The starting design is a 69-residue helical minibinder that lays its second and third helices against the target, a response regulator from Betaproteobacteria.

Target sequence: MEWPRSPTEAARQRPIRVLLVEDSPLIRKHLVALLEDSEGINVSDEVDTEAAAIAALDSNSFDAAVVDLQLREGSGFGVLQHLKRHYPDVLAVVLTNSNTPAMRARSLALGAHHFLDKSSEFDRVAELLEALR

Starting binder: SRPPLTPEEREADARLSEELRERARRVFAENSRDEALAILFDAARASGSRRVVRLTFLAVMEVMEELAQ

In silico complex, binder last:
């Protein structure tokens, strides 16, 4: 059924707003292209440090944050702590090459809702984000 | 987010993925990390194929993980 869920004349659901936290400009550009291939996803802010991610979270509204653990300055763990404390309704998805049992356990303890490996689980990111709609 | 693959498409993707990983390994061996990323991602975008862009990303991430070991 293609009918919009709004009780008014709305034609479609608004996009999921995503904060992308990734230290590599080249990887970040490629990730934005891949994620926005879904019409339901908008990467509305891109940042490369823990401090910038926290500033973005404090300044704007997001439905989800896609967070790398290794950042240019700081770490994704600090971003997860901030999300858990201040923005618990924002979906926290870790997407990282640092896929060890210790990193997974720590991320989940800090409030990550999903922990995904960049090299094998990227396809699940768009799926998880689309499920928010 | 993409339609299900046929068996032939799955096999073709598997072969292409291995070729992309092999290429990525060679490019990373001969270049700095950022140079390798630029070479591989620029080639993927130049293909005009969403499939190649996606498979290149996965291959590059896997090779970067291998090299970090």
């Amino acid at each position: 059924m293609e009918w919009p869920r709004s009780p008014t004349e709305a034609a479609r659901q608004r996009p999921i707003r995503v904060l992308l936290v990734e230290d590599s400009p080249l990887i970040r550009k490629h990730l934005v292209a891949l994620l926005e291939d879904s019409e339901g996803i908008n990467v509305s802010d891109e940042v490369d440090t823990e401090a910038a991610a926290i500033a973005a979270l404090d300044s704007n509204s997001f439905d989800a944050a896609v967070v790398d653990l290794q950042l240019r300055e700081g770490s994704g763990f600090g971003v997860l702590q901030h999300l858990k404390r201040h923005y618990p309704d924002v979906l926290a998805v870790v997407l990282t090459n640092s896929n060890t049992p210790a990193m997974r356990a720590r991320s989940l303890a800090l409030g990550a809702h999903h922990f995904l490996d960049k090299s094998s689980e990227f396809d699940r990111v768009a799926e998880l984000l689309e499920a928010l709609r | 987010s993409r339609p299900p693959l046929t068996p032939e498409e799955r096999e073709a993707d598997a072969r292409l993925s291995e070729e992309l990983r092999e290429r990525a390994r060679r490019v990373f061996a001969e270049n700095s990390r950022d140079e390798a990323l630029a070479i591989l991602f620029d080639a993927a975008r130049a293909s005009g194929s969403r499939r190649v862009v996606r498979l290149t990303f996965l291959a590059v991430m896997e090779v970067m993980e291998e090299l970090a070991q």

From helix 2, the binder's Leu37 and Phe41 cover the target's Leu26 and Ile27. Helix 3 runs along that same target helix and reaches across to the stretch from Asp117 to Asp123. All structures and binding changes here are computed rather than measured. Each variant is built on, and compared with, the best design so far, called the template.

## Variant 1: position 65

If the binder takes on glutamate 65 to lysine, its engagement with the target will likely be greatly enhanced. The glutamate, on helix 3, sits near the target's equally negative Asp117. Lysine turns that repulsion into a salt bridge while keeping the hydrogen bond to target Ser119, which probably explains the gain. The binder's Ala38 also picks up target Leu26, and its Glu62 hydrogen-bonds to Ser119. This becomes the template.

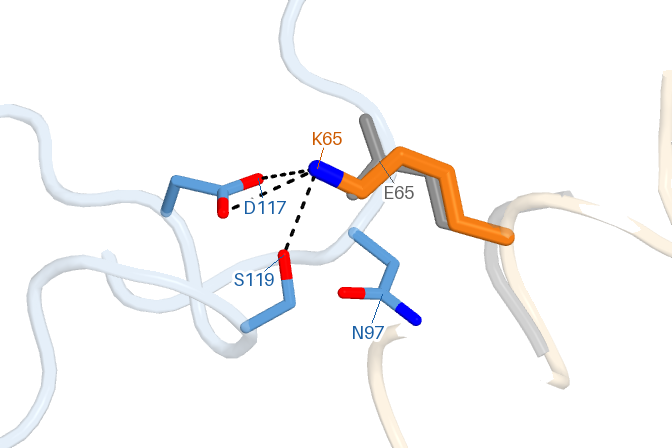
Glutamate 65 (gray) to lysine (orange), with target Asn97, Asp117 and Ser119 in blue. The close-ups each come from a single predicted structure, whose polar contacts are dashed; a bond that most other predictions lack is treated as absent in the text.

## Variant 2: positions 37 and 38

On this prediction, leucine 37 to valine with alanine 38 to valine would make binding much weaker. Both template residues touch target Leu26, and Leu37 also reaches Ile27, but the variant has no reliable placement on the target. Lost reach at 37 or crowding at 38 could be responsible.

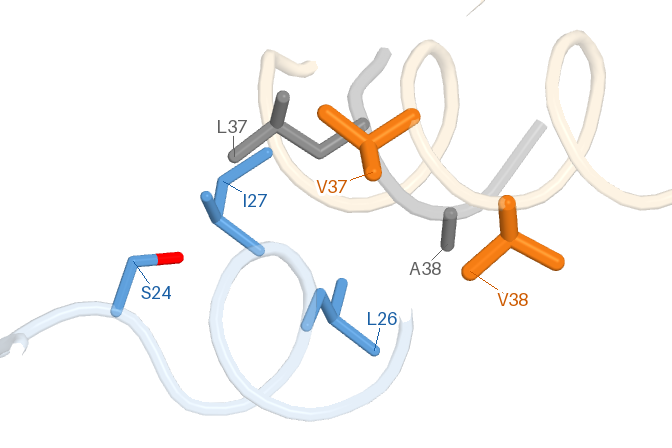
Leucine 37 and alanine 38 to valine, beside target Ser24, Leu26 and Ile27.

## Variant 3: position 41

In this binder, phenylalanine 41 to serine is predicted to reduce binding sharply. The ring spans target Leu26, Ile27 and His30, and without it no convincing complex emerges. A small polar side chain presumably cannot cover this largely greasy patch.

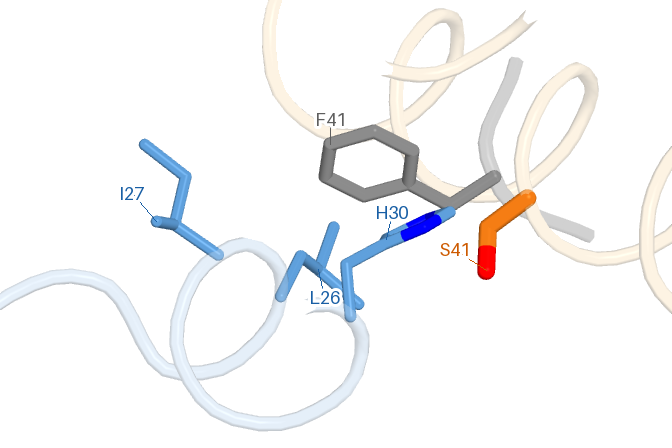
Phenylalanine 41 to serine, with target Leu26, Ile27 and His30.

## Variant 4: position 53

For the modelled complex, valine 53 to serine is an affinity-enhancing change. Valine, on helix 3, rests against target His30 and Leu34 and has a backbone hydrogen bond to His30. Serine keeps only the hydrogen bond, so the contacts don't explain the improvement. Ser53 joins Lys65 in the template.

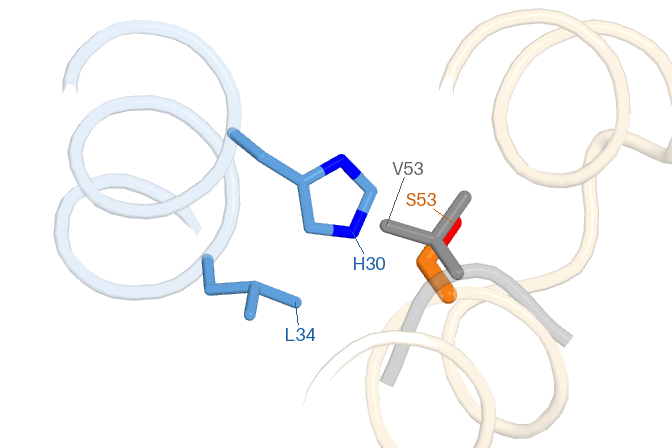
Valine 53 to serine, next to target His30 and Leu34.

## Variant 5: position 64

Where methionine 64 is changed to tyrosine, predicted affinity slips. Either side chain touches target Ile27, but the binder's Met61, a helical turn away, loses its backbone hydrogen bond to target Asn97. The rigid ring may nudge this end of helix 3 out of place. Met64 stays.

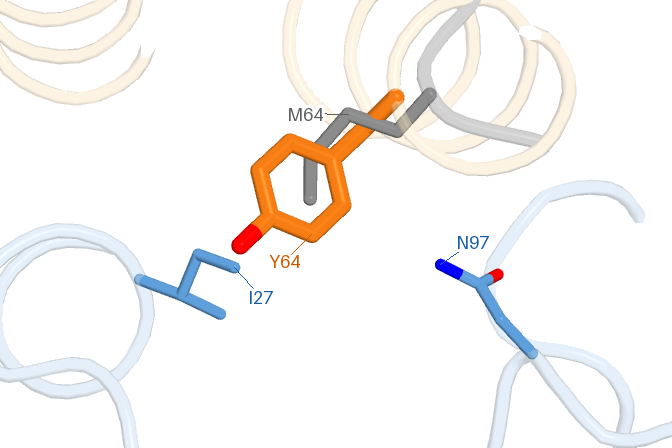
Methionine 64 to tyrosine, with target Ile27 and Asn97.

## Variant 6: positions 37 and 58

If the binder takes on leucine 37 to tyrosine and leucine 58 to valine, engagement will likely be badly impaired. Tyr37 still meets target Leu26 and Ile27, while Val58 only grazes Ser119, which leucine leaned against. The binder's Glu62 settles against Ser119, but its Asp34 and Ala38 come off Leu26, and its Met64 leaves Ile27. Tyrosine's bulk may prop the surfaces apart, though either mutation could contribute.

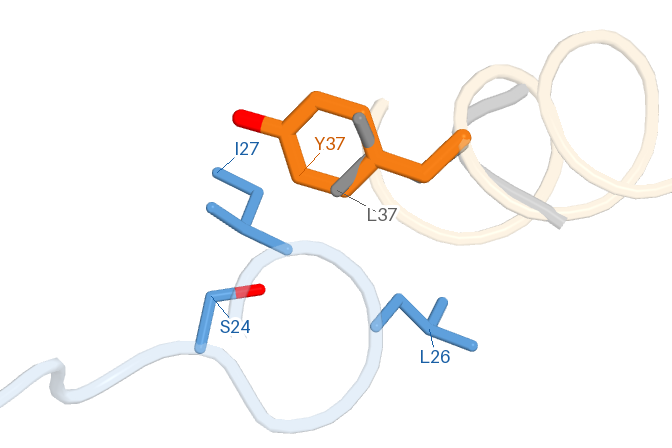
Leucine 37 to tyrosine, near target Ser24, Leu26 and Ile27.

## Variant 7: position 61

On this prediction, methionine 61 to phenylalanine would make binding far weaker. Methionine lies among target Ile27, Lys118 and Ser119. The ring keeps those neighbours and touches Asn97, but the backbone hydrogen bond to Asn97 goes, as does binder Met64's contact with Ile27. New contacts from binder Arg54 to target Asp123 and binder Leu58 to target Ser120 don't compensate. The site seems to suit a flexible chain.

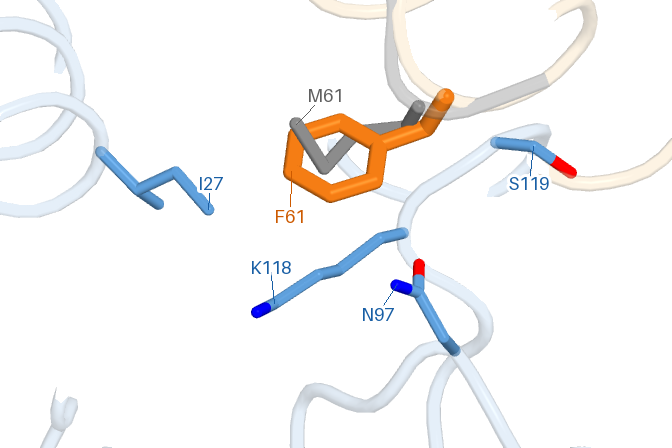
Methionine 61 to phenylalanine, among target Ile27, Asn97, Lys118 and Ser119.

## Variant 8: position 44

In this binder, alanine 44 to isoleucine is expected to reduce binding severely. Alanine, on helix 2, only brushes target His30, yet with isoleucine there is no dependable bound arrangement. A light contact need not mean spare room, and a branched side chain probably doesn't fit.

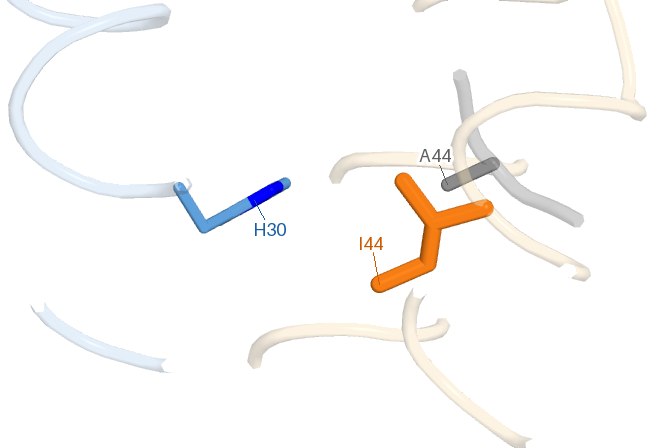
Alanine 44 to isoleucine, beside target His30.

## Variant 9: positions 41 and 44

For the modelled complex, phenylalanine 41 to histidine with alanine 44 to leucine is a strongly affinity-reducing change. The binder's position becomes uncertain, so new contacts can't be read. Histidine offers target Leu26 and Ile27 a more polar ring, and leucine adds bulk near target His30; either might be enough.

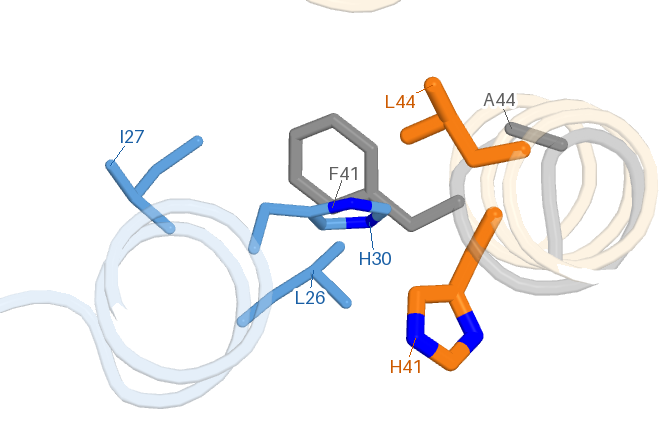
Phenylalanine 41 to histidine and alanine 44 to leucine, with target Leu26, Ile27 and His30.

## Variant 10: position 57

Where phenylalanine 57 is changed to serine, computed affinity falls steeply. This helix 3 ring nestles among target His30, Leu31, Leu34 and Phe122, linking both sides of the site. Serine gives no trustworthy docking, probably because it leaves that hydrophobic centre unfilled.

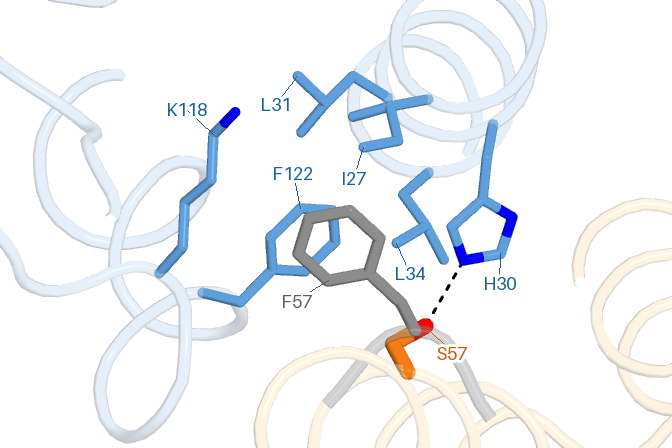
Phenylalanine 57 to serine, with target residues including His30, Leu31, Leu34 and Phe122.

## Variant 11: position 62

If the binder takes on glutamate 62 to aspartate, engagement will likely be about preserved. The shorter acid still touches the target's loop residue Ser119 but no longer hydrogen-bonds to it, suggesting that this bond matters little. The template keeps glutamate.

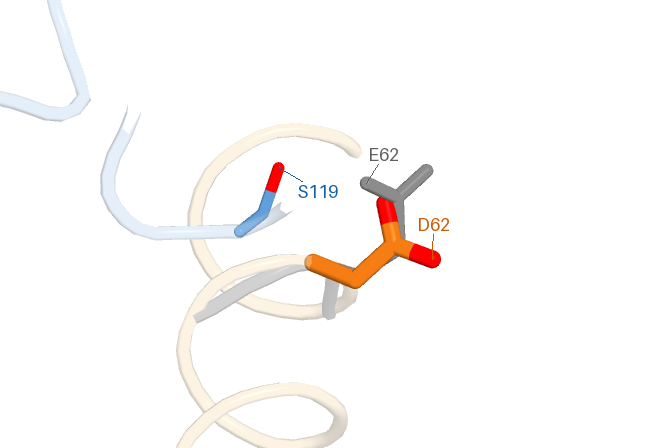
Glutamate 62 to aspartate, next to target Ser119.

## Variant 12: position 58

On this prediction, leucine 58 to lysine would make binding essentially no different. Leucine's contact with target Ser119 gives way to contact and a salt bridge with Asp123. The charge pairing may just repay the lost contact and the cost of shedding water. Leu58 remains in the template.

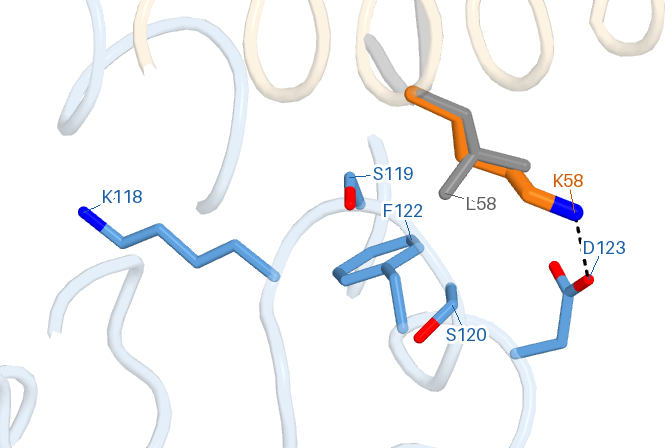
Leucine 58 to lysine, with target Lys118, Ser119, Ser120, Phe122 and Asp123.

## Variant 13: positions 37 and 61

In this binder, leucine 37 to serine with methionine 61 to alanine greatly reduces predicted binding. The original side chains converge on target Ile27 from different helices, and trimming both leaves no credible complex. Lost hydrophobic burial is the likely cause, though each mutation's share is unknown.

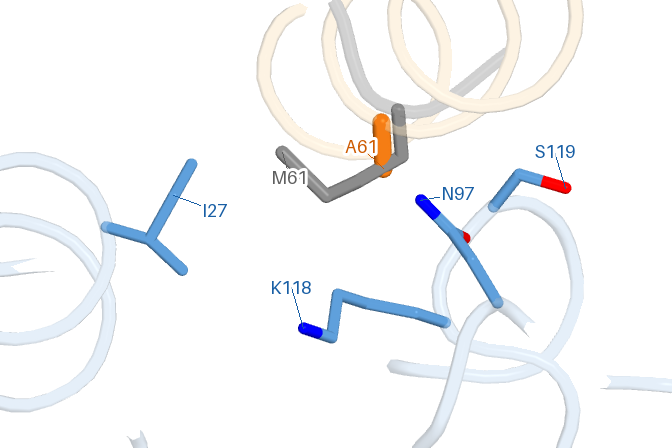
Methionine 61 to alanine, among target Ile27, Asn97, Lys118 and Ser119.

## Variant 14: position 41

For the binder in complex with the target, phenylalanine 41 to glutamine is predicted to be strongly affinity-reducing. No well-defined interface replaces the ring's contacts with target Leu26, Ile27 and His30. Glutamine has more reach than serine yet also fares poorly, which points to a need for broad nonpolar surface.

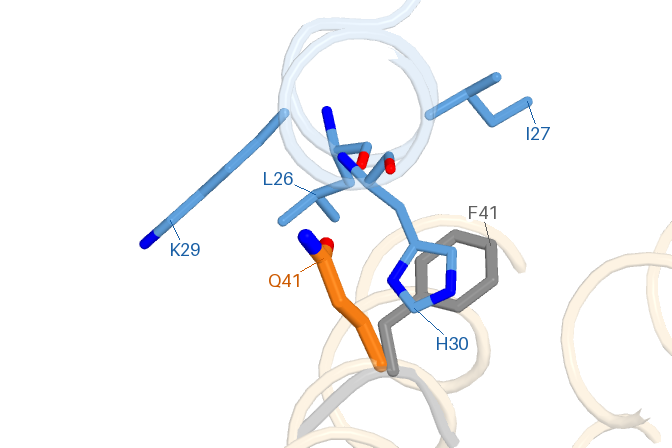
Phenylalanine 41 to glutamine, laid onto the template's pose, with target Leu26, Ile27, Lys29 and His30.

## Variant 15: positions 50 and 58

Where arginine 50 to methionine and leucine 58 to lysine are made together, predicted affinity climbs. Met50, early in helix 3, gives up arginine's salt bridge with target Asp37 but still touches it and adds Leu34. Lys58 lies against target Ser119 and Phe122 and pairs with Asp123, while the binder's Arg54 trades its own Asp123 salt bridge for contact with Leu34. Since Lys58 alone is about neutral, the gain may come from Met50 covering Leu34 or from the pair acting together. Both enter the template.

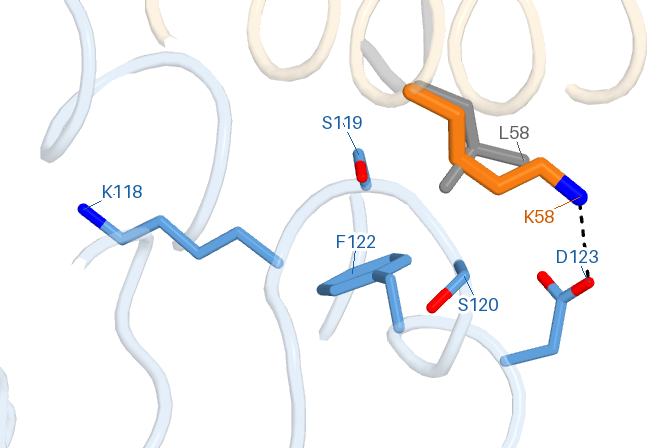
Leucine 58 to lysine in the double mutant, with target residues including Ser119, Phe122 and Asp123.

## Variant 16: positions 50 and 65

If the binder takes on methionine 50 to alanine and lysine 65 to isoleucine, engagement will likely be heavily impaired. Ala50 loses target Leu34 and scarcely reaches Asp37. Ile65 keeps lysine's contact with target Asn97 but can neither pair with Asp117 nor supply the hydrogen bond to Ser119. The binder also loses Lys58's contact and Glu62's hydrogen bond with Ser119, and Met61's backbone bond to Asn97. Both ends of helix 3 appear to loosen, so neither mutation can be singled out.

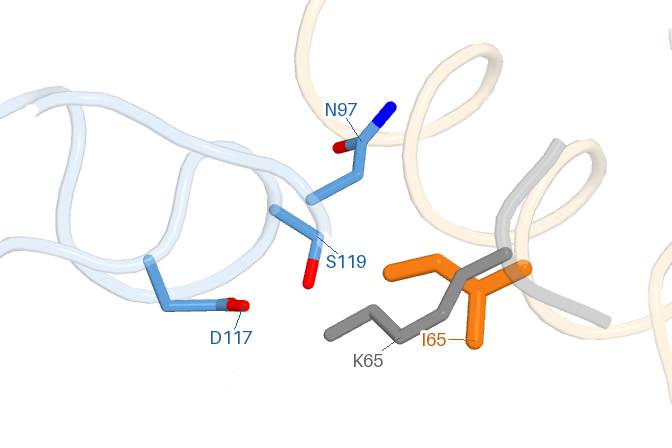
Lysine 65 to isoleucine, with target Asn97, Asp117 and Ser119.

## The best design and what the target wants

Variant 15 is the best overall, with predicted binding far better than the start. It carries arginine 50 to methionine, valine 53 to serine, leucine 58 to lysine and glutamate 65 to lysine.

Final binder: SRPPLTPEEREADARLSEELRERARRVFAENSRDEALAILFDAARASGSMRVSRLTFKAVMEVMKELAQ

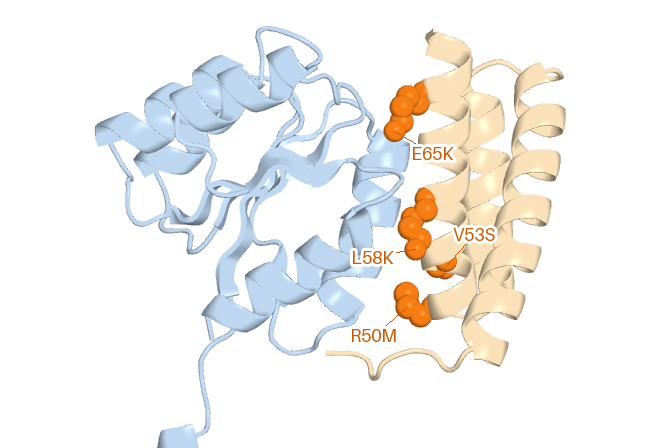
The final complex, target pale blue and binder pale orange, with side chains that differ from the start as orange spheres.

The predictions favor a closely fitted hydrophobic centre. The binder's Phe41 covers target Leu26 and Ile27, its Phe57 sits against Leu31, Leu34 and Phe122, and its flexible Met61 and Met64 meet Ile27. Binder Leu37 probably belongs to this group, though it is only ever mutated alongside another residue.

Around that centre, they favor lysine at binder position 65 facing target Asp117, serine at 53, and methionine at 50 combined with lysine at 58 near target Asp123. Position 62 accepts either acid. They argue against a negative charge beside Asp117, polar replacements at 41 or 57, aromatic rings at 61 or 64, and added bulk at 44.